Side chains at the interface of a minibinder and a thioredoxin

The starting design is a 94-residue minibinder that rests its first and fourth helices against a thiol-disulfide isomerase, or thioredoxin, from Lentibacillus. Every structure and outcome here is computed, and none is measured.

Target sequence: MKLRDQMPGLEGATDWLNSKPLSKTNWIGEVPVLVYFWSVSCETCKNAIPKLNQLYNSYDGRLAMIAVHMPRTQGDYERAEVRRSAEAHHISQPILIDNDHQLTSRFKTRYVPAFYLFDQDGRLRHKHSGHGGIRTLERRISKIITEIN

Starting design: QDFEEAMIFAFELEEFYNFNENFGQEDFEEFRREIIRLFGGIDNPLAREIARKLSQADNFDDFADAFYDFFYDNEELYEYYDDDDDEAYYFFLQ

In silico complex, binder last:
Amino acid sequence: MKLRDQMPGLEGATDWLNSKPLSKTNWIGEVPVLVYFWSVSCETCKNAIPKLNQLYNSYDGRLAMIAVHMPRTQGDYERAEVRRSAEAHHISQPILIDNDHQLTSRFKTRYVPAFYLFDQDGRLRHKHSGHGGIRTLERRISKIITEIN
Amino acid sequence: QDFEEAMIFAFELEEFYNFNENFGQEDFEEFRREIIRLFGGIDNPLAREIARKLSQADNFDDFADAFYDFFYDNEELYEYYDDDDDEAYYFFLQ
Repeated sequence: MKLRDQMPGLEGATDWLNSKPLSKTNWIGEVPVLVYFWSVSCETCKNAIPKLNQLYNSYDGRLAMIAVHMPRTQGDYERAEVRRSAEAHHISQPILIDNDHQLTSRFKTRYVPAFYLFDQDGRLRHKHSGHGGIRTLERRISKIITEIN
Repeated sequence: QDFEEAMIFAFELEEFYNFNENFGQEDFEEFRREIIRLFGGIDNPLAREIARKLSQADNFDDFADAFYDFFYDNEELYEYYDDDDDEAYYFFLQ
């Protein structure tokens, strides 16, 4: 996925937590969207989640956020484990369970955590993988929100 | 030309850092020296600027932030970042 590419579709989710099924058309023309990929088995993902929760809450609807659960190990496929981990880490944003790797394939995600920031027109403005670069992600979100205003 | 290759190489190494928690401070300092040497050998104003910014990083997290800040602040660089890791991997090995 190249910068300025259109956001991939969200179809083919195994299940959704904290939300009804969502479509990218819910946000195109309205707000930027942060899509991030995580796994229950991924400690570095879970270490990043408190900051992501803070960002989600501080923007209070001016930034849409979707937590895509990408299974890596056998235990990661368990919906109950995903729900328990999400509760333990206070994830209140919509969670898409991607047990068939449909979103993983469309986003071409190879590693978790992975972050994809789309502007209000659904164009990719920032992406990275791994636990570094979170402060840059915060600044990029702030910049895009300011551009809307 | 050489700047484009250096940017691609720096992206690959930064990504490697983000997934290898076994690197210590000595490994970081060697990594930083190599990247600064790479950019410092290029006669290009942007190469000199990124080398200076990266020389101020004291750890991999600060390096990643400095690298991504520089990249995203300079829109002319966006075409160097490709989500096709096969192409980047193939280029890196050559």

From helix 1, Asn18 and Phe19 meet the target around Tyr111 and Ser129 to Gly132. From helix 4, Asp65 and Asp69 reach the target's Arg135, Thr136 and Arg139, while Phe71, Tyr72 and Tyr78 gather at its Leu3. This design is the current lead as we begin.

The Tyr81→Gln variant is predicted to bind about as well as the current lead, which stays. Tyr81, in a binder loop, lies against the target's Lys127. The glutamine variant cannot be placed reliably, so its contacts offer no explanation.

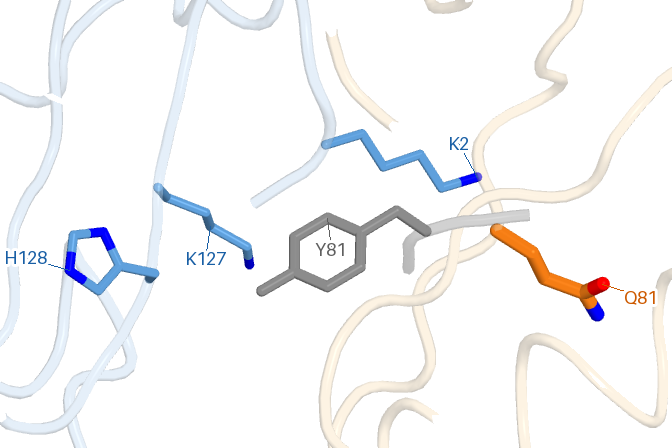
Tyr81→Gln is overlaid on the earlier pose near target Lys2, Lys127 and His128, with the old side chain gray, the new orange and the target blue. Here and below, any dashes link polar atoms that lie close in one sampled model; the text goes by what most predictions agree on, which may be fewer bonds.

With Asp61→Glu/Asp83→Glu, predicted binding improves, and this becomes the current lead. Asp61 in helix 4 only grazes the target, whereas Glu61 reaches its Arg135. In the loop, Glu83 adds packing on the target's Met1 and trades a salt bridge to Lys127 for a backbone hydrogen bond. Longer acids may span these gaps better, but the pose shifts too, and neither change can be credited alone.

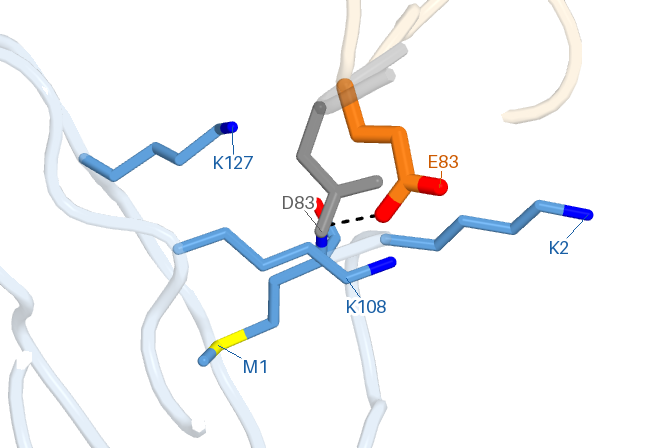
Asp83→Glu is shown with target Met1, Lys2, Lys108 and Lys127.

The expected effect of Glu61→Gly/Ala64→Ile on affinity is detrimental. Glycine removes the side chain touching the target's Arg135 and tends to destabilize helices, while isoleucine adds bulk near its Thr136. Either could matter, and no dependable pose emerges.

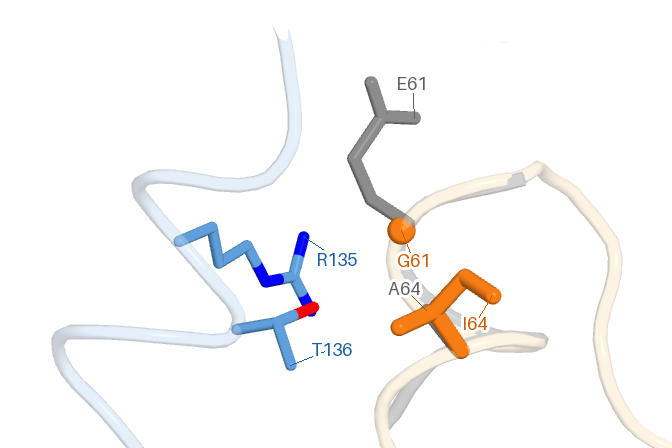
Glu61→Gly/Ala64→Ile is overlaid on the earlier pose beside target Arg135 and Thr136.

For Asp69→Gln/Tyr81→Phe, predicted affinity goes down. Asp69 forms salt bridges with the target's Arg139 and Arg140, whereas neutral glutamine hydrogen-bonds to Arg139 and touches Thr136. Phe81 loses the tyrosine's contacts with target Leu3 and Lys127 as the pose moves. Lost charge pairing is a plausible cause, though the changes are not separated.

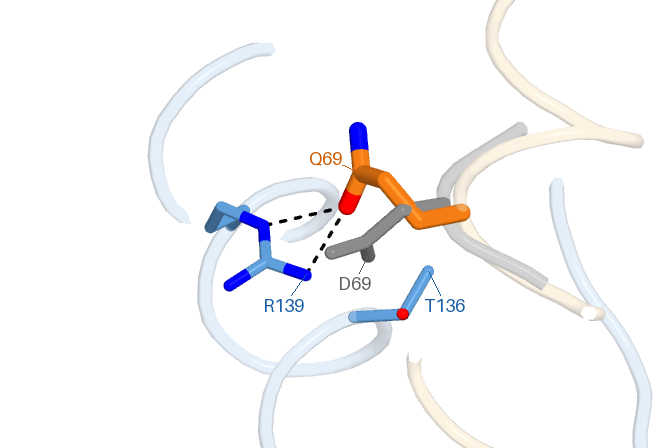
Asp69→Gln appears with target Thr136 and Arg139, the old binder overlaid on the new pose.

The binder is next changed by Phe71→Leu, and the prediction is impaired binding. Phe71 in helix 4 rests on the target's Leu3. A smaller side chain may fill that space less well, but the variant's placement is too uncertain to tell.

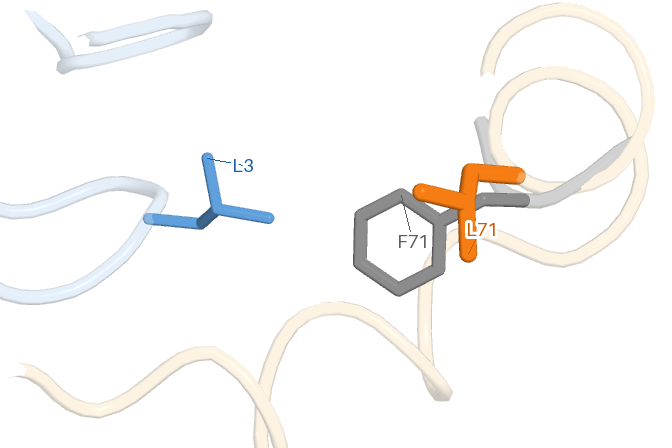
Phe71→Leu is overlaid on the earlier pose beside target Leu3.

Probably, Glu21→Asp leaves the binder holding the target less tightly in the model. Glu21, in the loop after helix 1, touches the target's His131. Aspartate keeps the charge with less reach, a possible cause that no trustworthy pose confirms.

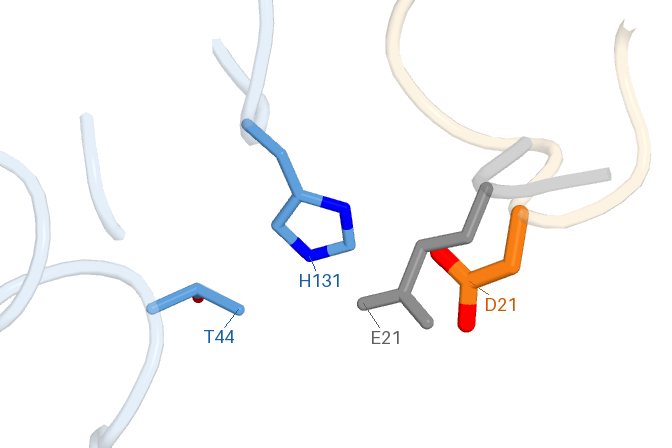
Glu21→Asp is overlaid on the earlier pose near target Thr44 and His131.

The Asn18→Leu/Tyr72→Glu variant is predicted to be a worse binder than the current lead. Position 18 gives up hydrogen bonds to the target's His131 and Gly133 backbone, and leucine merely touches Gly133. Glu72 replaces ring packing on target Leu3, Arg125 and Arg140 with salt bridges to Arg125 and Lys143. The pose shifts, and the new charge pairs apparently fail to cover the combined losses.

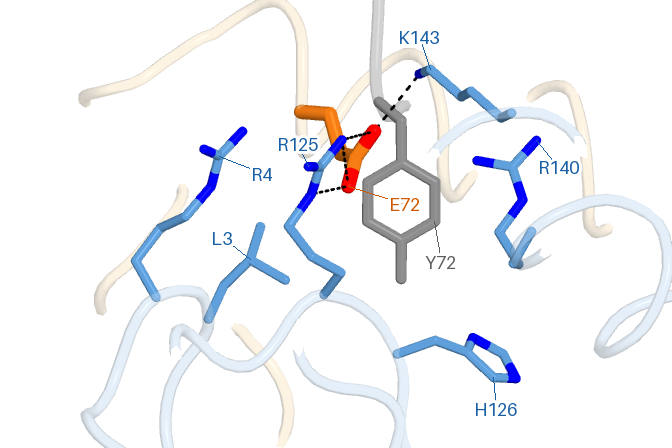
Tyr72→Glu is shown with target Leu3, Arg4, Arg125, His126, Arg140 and Lys143.

With Phe19→Ser, computed binding improves, and the variant becomes the current lead. The phenylalanine in helix 1 lies across the target's Tyr111, Ser129 and Gly130. Serine still touches Tyr111 and adds a hydrogen bond to the Gly130 backbone. The binder resettles, with its Glu12 and Glu15 pairing with the target's Arg110, which suggests that a small polar residue lets this helix sit more favorably.

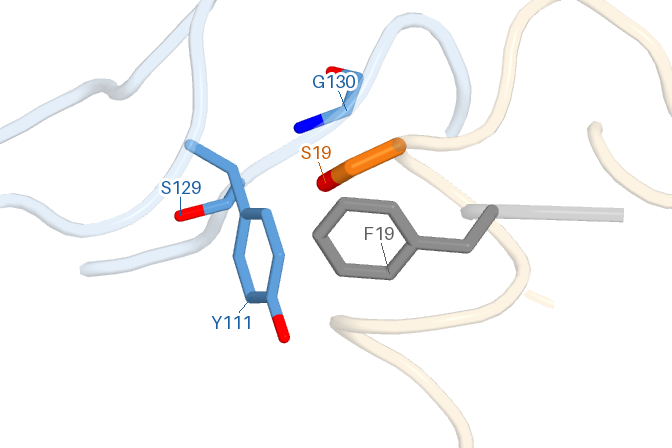
Phe19→Ser is shown with target Tyr111, Ser129 and Gly130.

The expected effect of Tyr78→Val on affinity is unfavorable. Tyr78 in helix 4 leans on the target's Leu3, while valine makes no lasting contact. Valine also suits helices poorly, so the cost may lie partly within the binder.

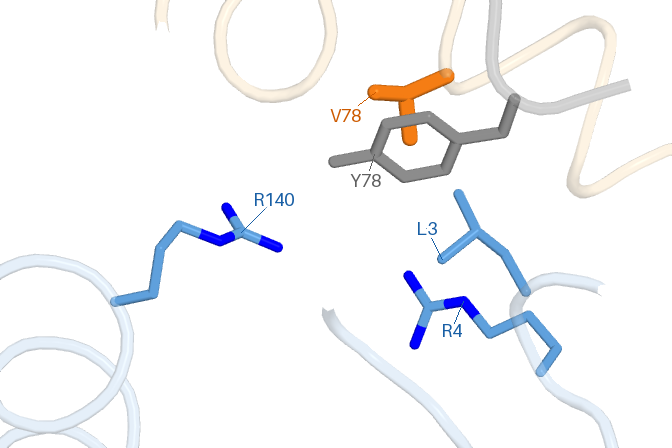
Tyr78→Val is shown with target Leu3, Arg4 and Arg140.

For Tyr80→Asp, predicted affinity rises sharply, and the change is carried into the current lead. Neither residue at this loop position holds a contact with the target. Elsewhere, binder Phe11 meets the target's Lys127 and Glu75 pairs with its Arg140, while Tyr78 and Tyr81 lose contacts. The benefit seems indirect, perhaps through loop shape or added negative charge facing a basic surface.

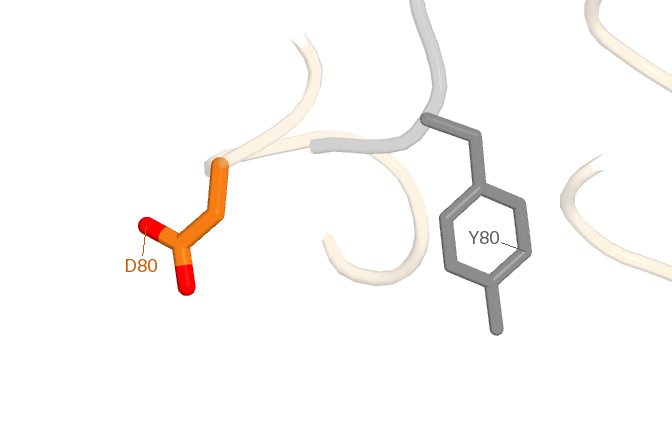
Tyr80→Asp is shown with the old binder overlaid on the new pose and no target residue near enough to draw.

The binder is then changed by Glu15→Asp, and a large impairment is predicted. From helix 1, Glu15 forms a salt bridge with the target's Arg110, touches Tyr111 and hydrogen-bonds to Ser129. Aspartate retains only Ser129. The right charge seems insufficient without the length to deliver it.

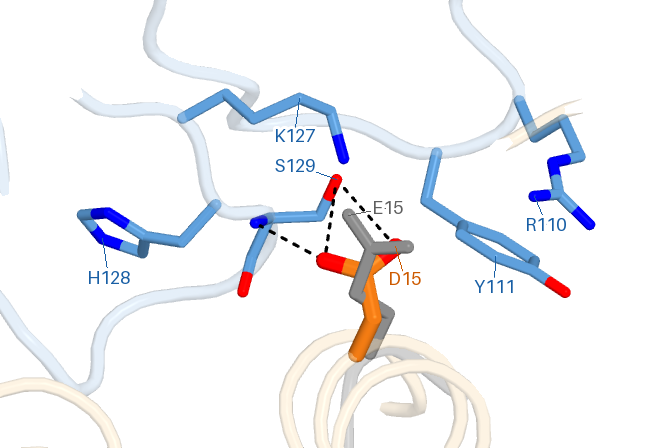
Glu15→Asp is shown with target Arg110, Tyr111, Lys127, His128 and Ser129.

Tyr78→Asp probably leaves the binder far less tightly bound, by the prediction. Tyr78 now has no stable target contact, while aspartate touches the target's Leu3 and binder Glu15 loses its bridge to Arg110. Local contacts explain this poorly. Since valine also fares worse here, the tyrosine may support the binder's own structure.

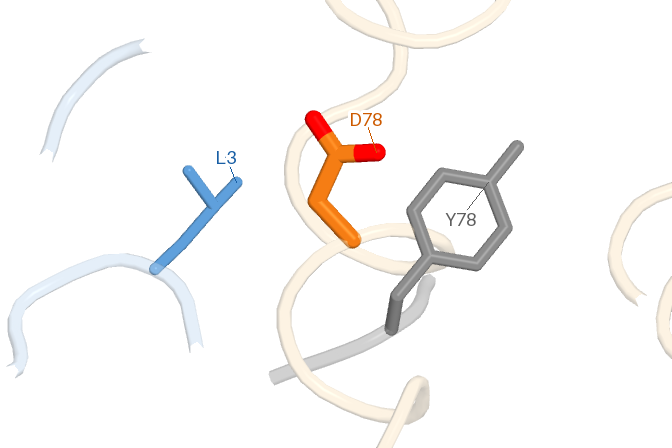
Tyr78→Asp is shown beside target Leu3.

The Tyr72→Glu variant, this time without a second change, is predicted to bind far worse than the current lead. Tyr72 packs against the target's Leu3, His126 and Arg140 and hydrogen-bonds to the Lys127 backbone. The variant has no reliable pose, but both glutamate results suggest that this site favors a polar aromatic ring over an acid.

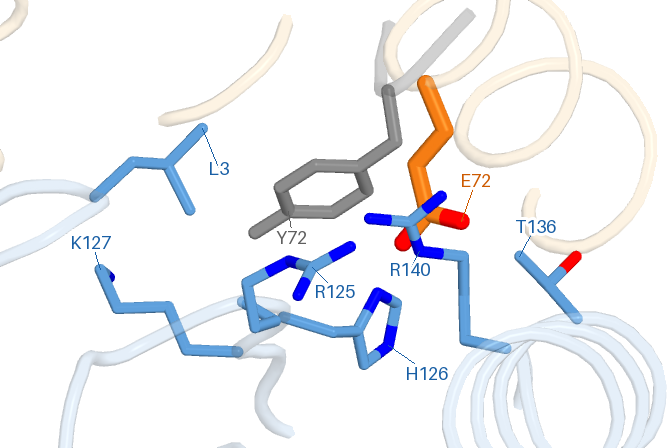
Tyr72→Glu is overlaid on the earlier pose among target Leu3, Arg125, His126, Lys127, Thr136 and Arg140.

With Phe11→Val/Glu12→Lys, modelled binding deteriorates steeply. Valine loses the ring's contact with the target's Lys127. Glu12 only brushes the target's Arg110, but lysine puts a like charge beside it. Lost packing and repulsion may both contribute, in unknown shares.

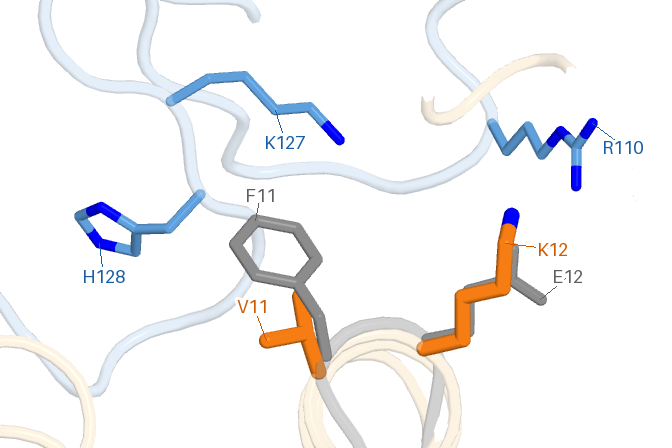
Phe11→Val/Glu12→Lys is shown with target Arg110, Lys127 and His128.

The expected effect of Asn20→Ala on affinity is detrimental. Neither side chain in this loop engages the target consistently, so the contacts do not account for it. Asparagine may help shape the turn after helix 1.

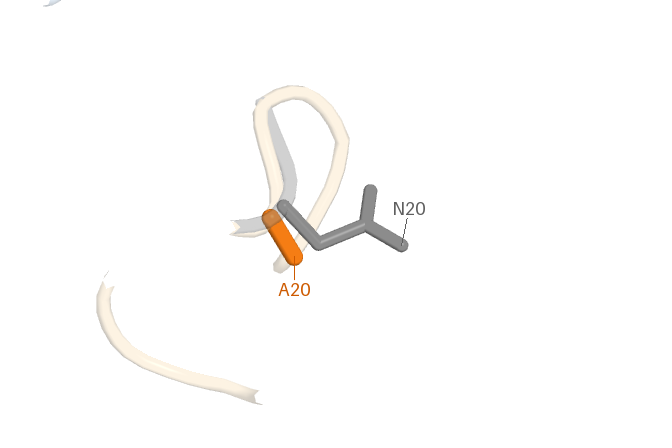
Asn20→Ala is shown with no target residue near enough to draw.

The best design overall carries Phe19→Ser/Asp61→Glu/Tyr80→Asp/Asp83→Glu. It is predicted to bind far better than the start, with a confidently modelled interface.

Final design: QDFEEAMIFAFELEEFYNSNENFGQEDFEEFRREIIRLFGGIDNPLAREIARKLSQADNFEDFADAFYDFFYDNEELYEDYDEDDDEAYYFFLQ

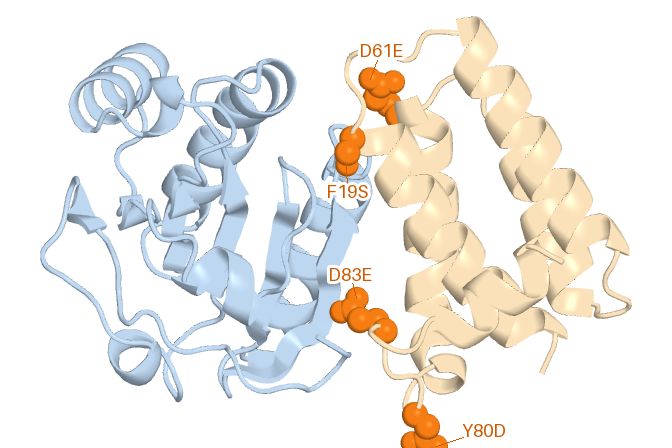
The final complex shows the target in pale blue, the binder in pale orange and side chains differing from the start as orange spheres.

The predictions favor acids that can reach this target's basic residues. Binder Glu15 pairs with Arg110, Asp62 and Asp65 with Arg135, Asp69 with Arg139, Glu75 with Arg4 and Arg140, and Glu83 with Lys127, although most of these are never tested singly. Along the target's Ser129 to Gly132, they favor compact polar residues that bond to exposed backbone, namely Ser19 and, less certainly, Asn18. Near the target's Leu3 and His126 they favor the ring of Tyr72, with Phe71 and Tyr78 kept aromatic too. Away from direct contact, Asp80 and Asn20 are preferred.

The changes to avoid, by these predictions, are shortening Glu15 or Glu21, replacing the rings at 71, 72 and 78 with the smaller or acidic residues tried, and probably placing a positive charge beside the target's Arg110.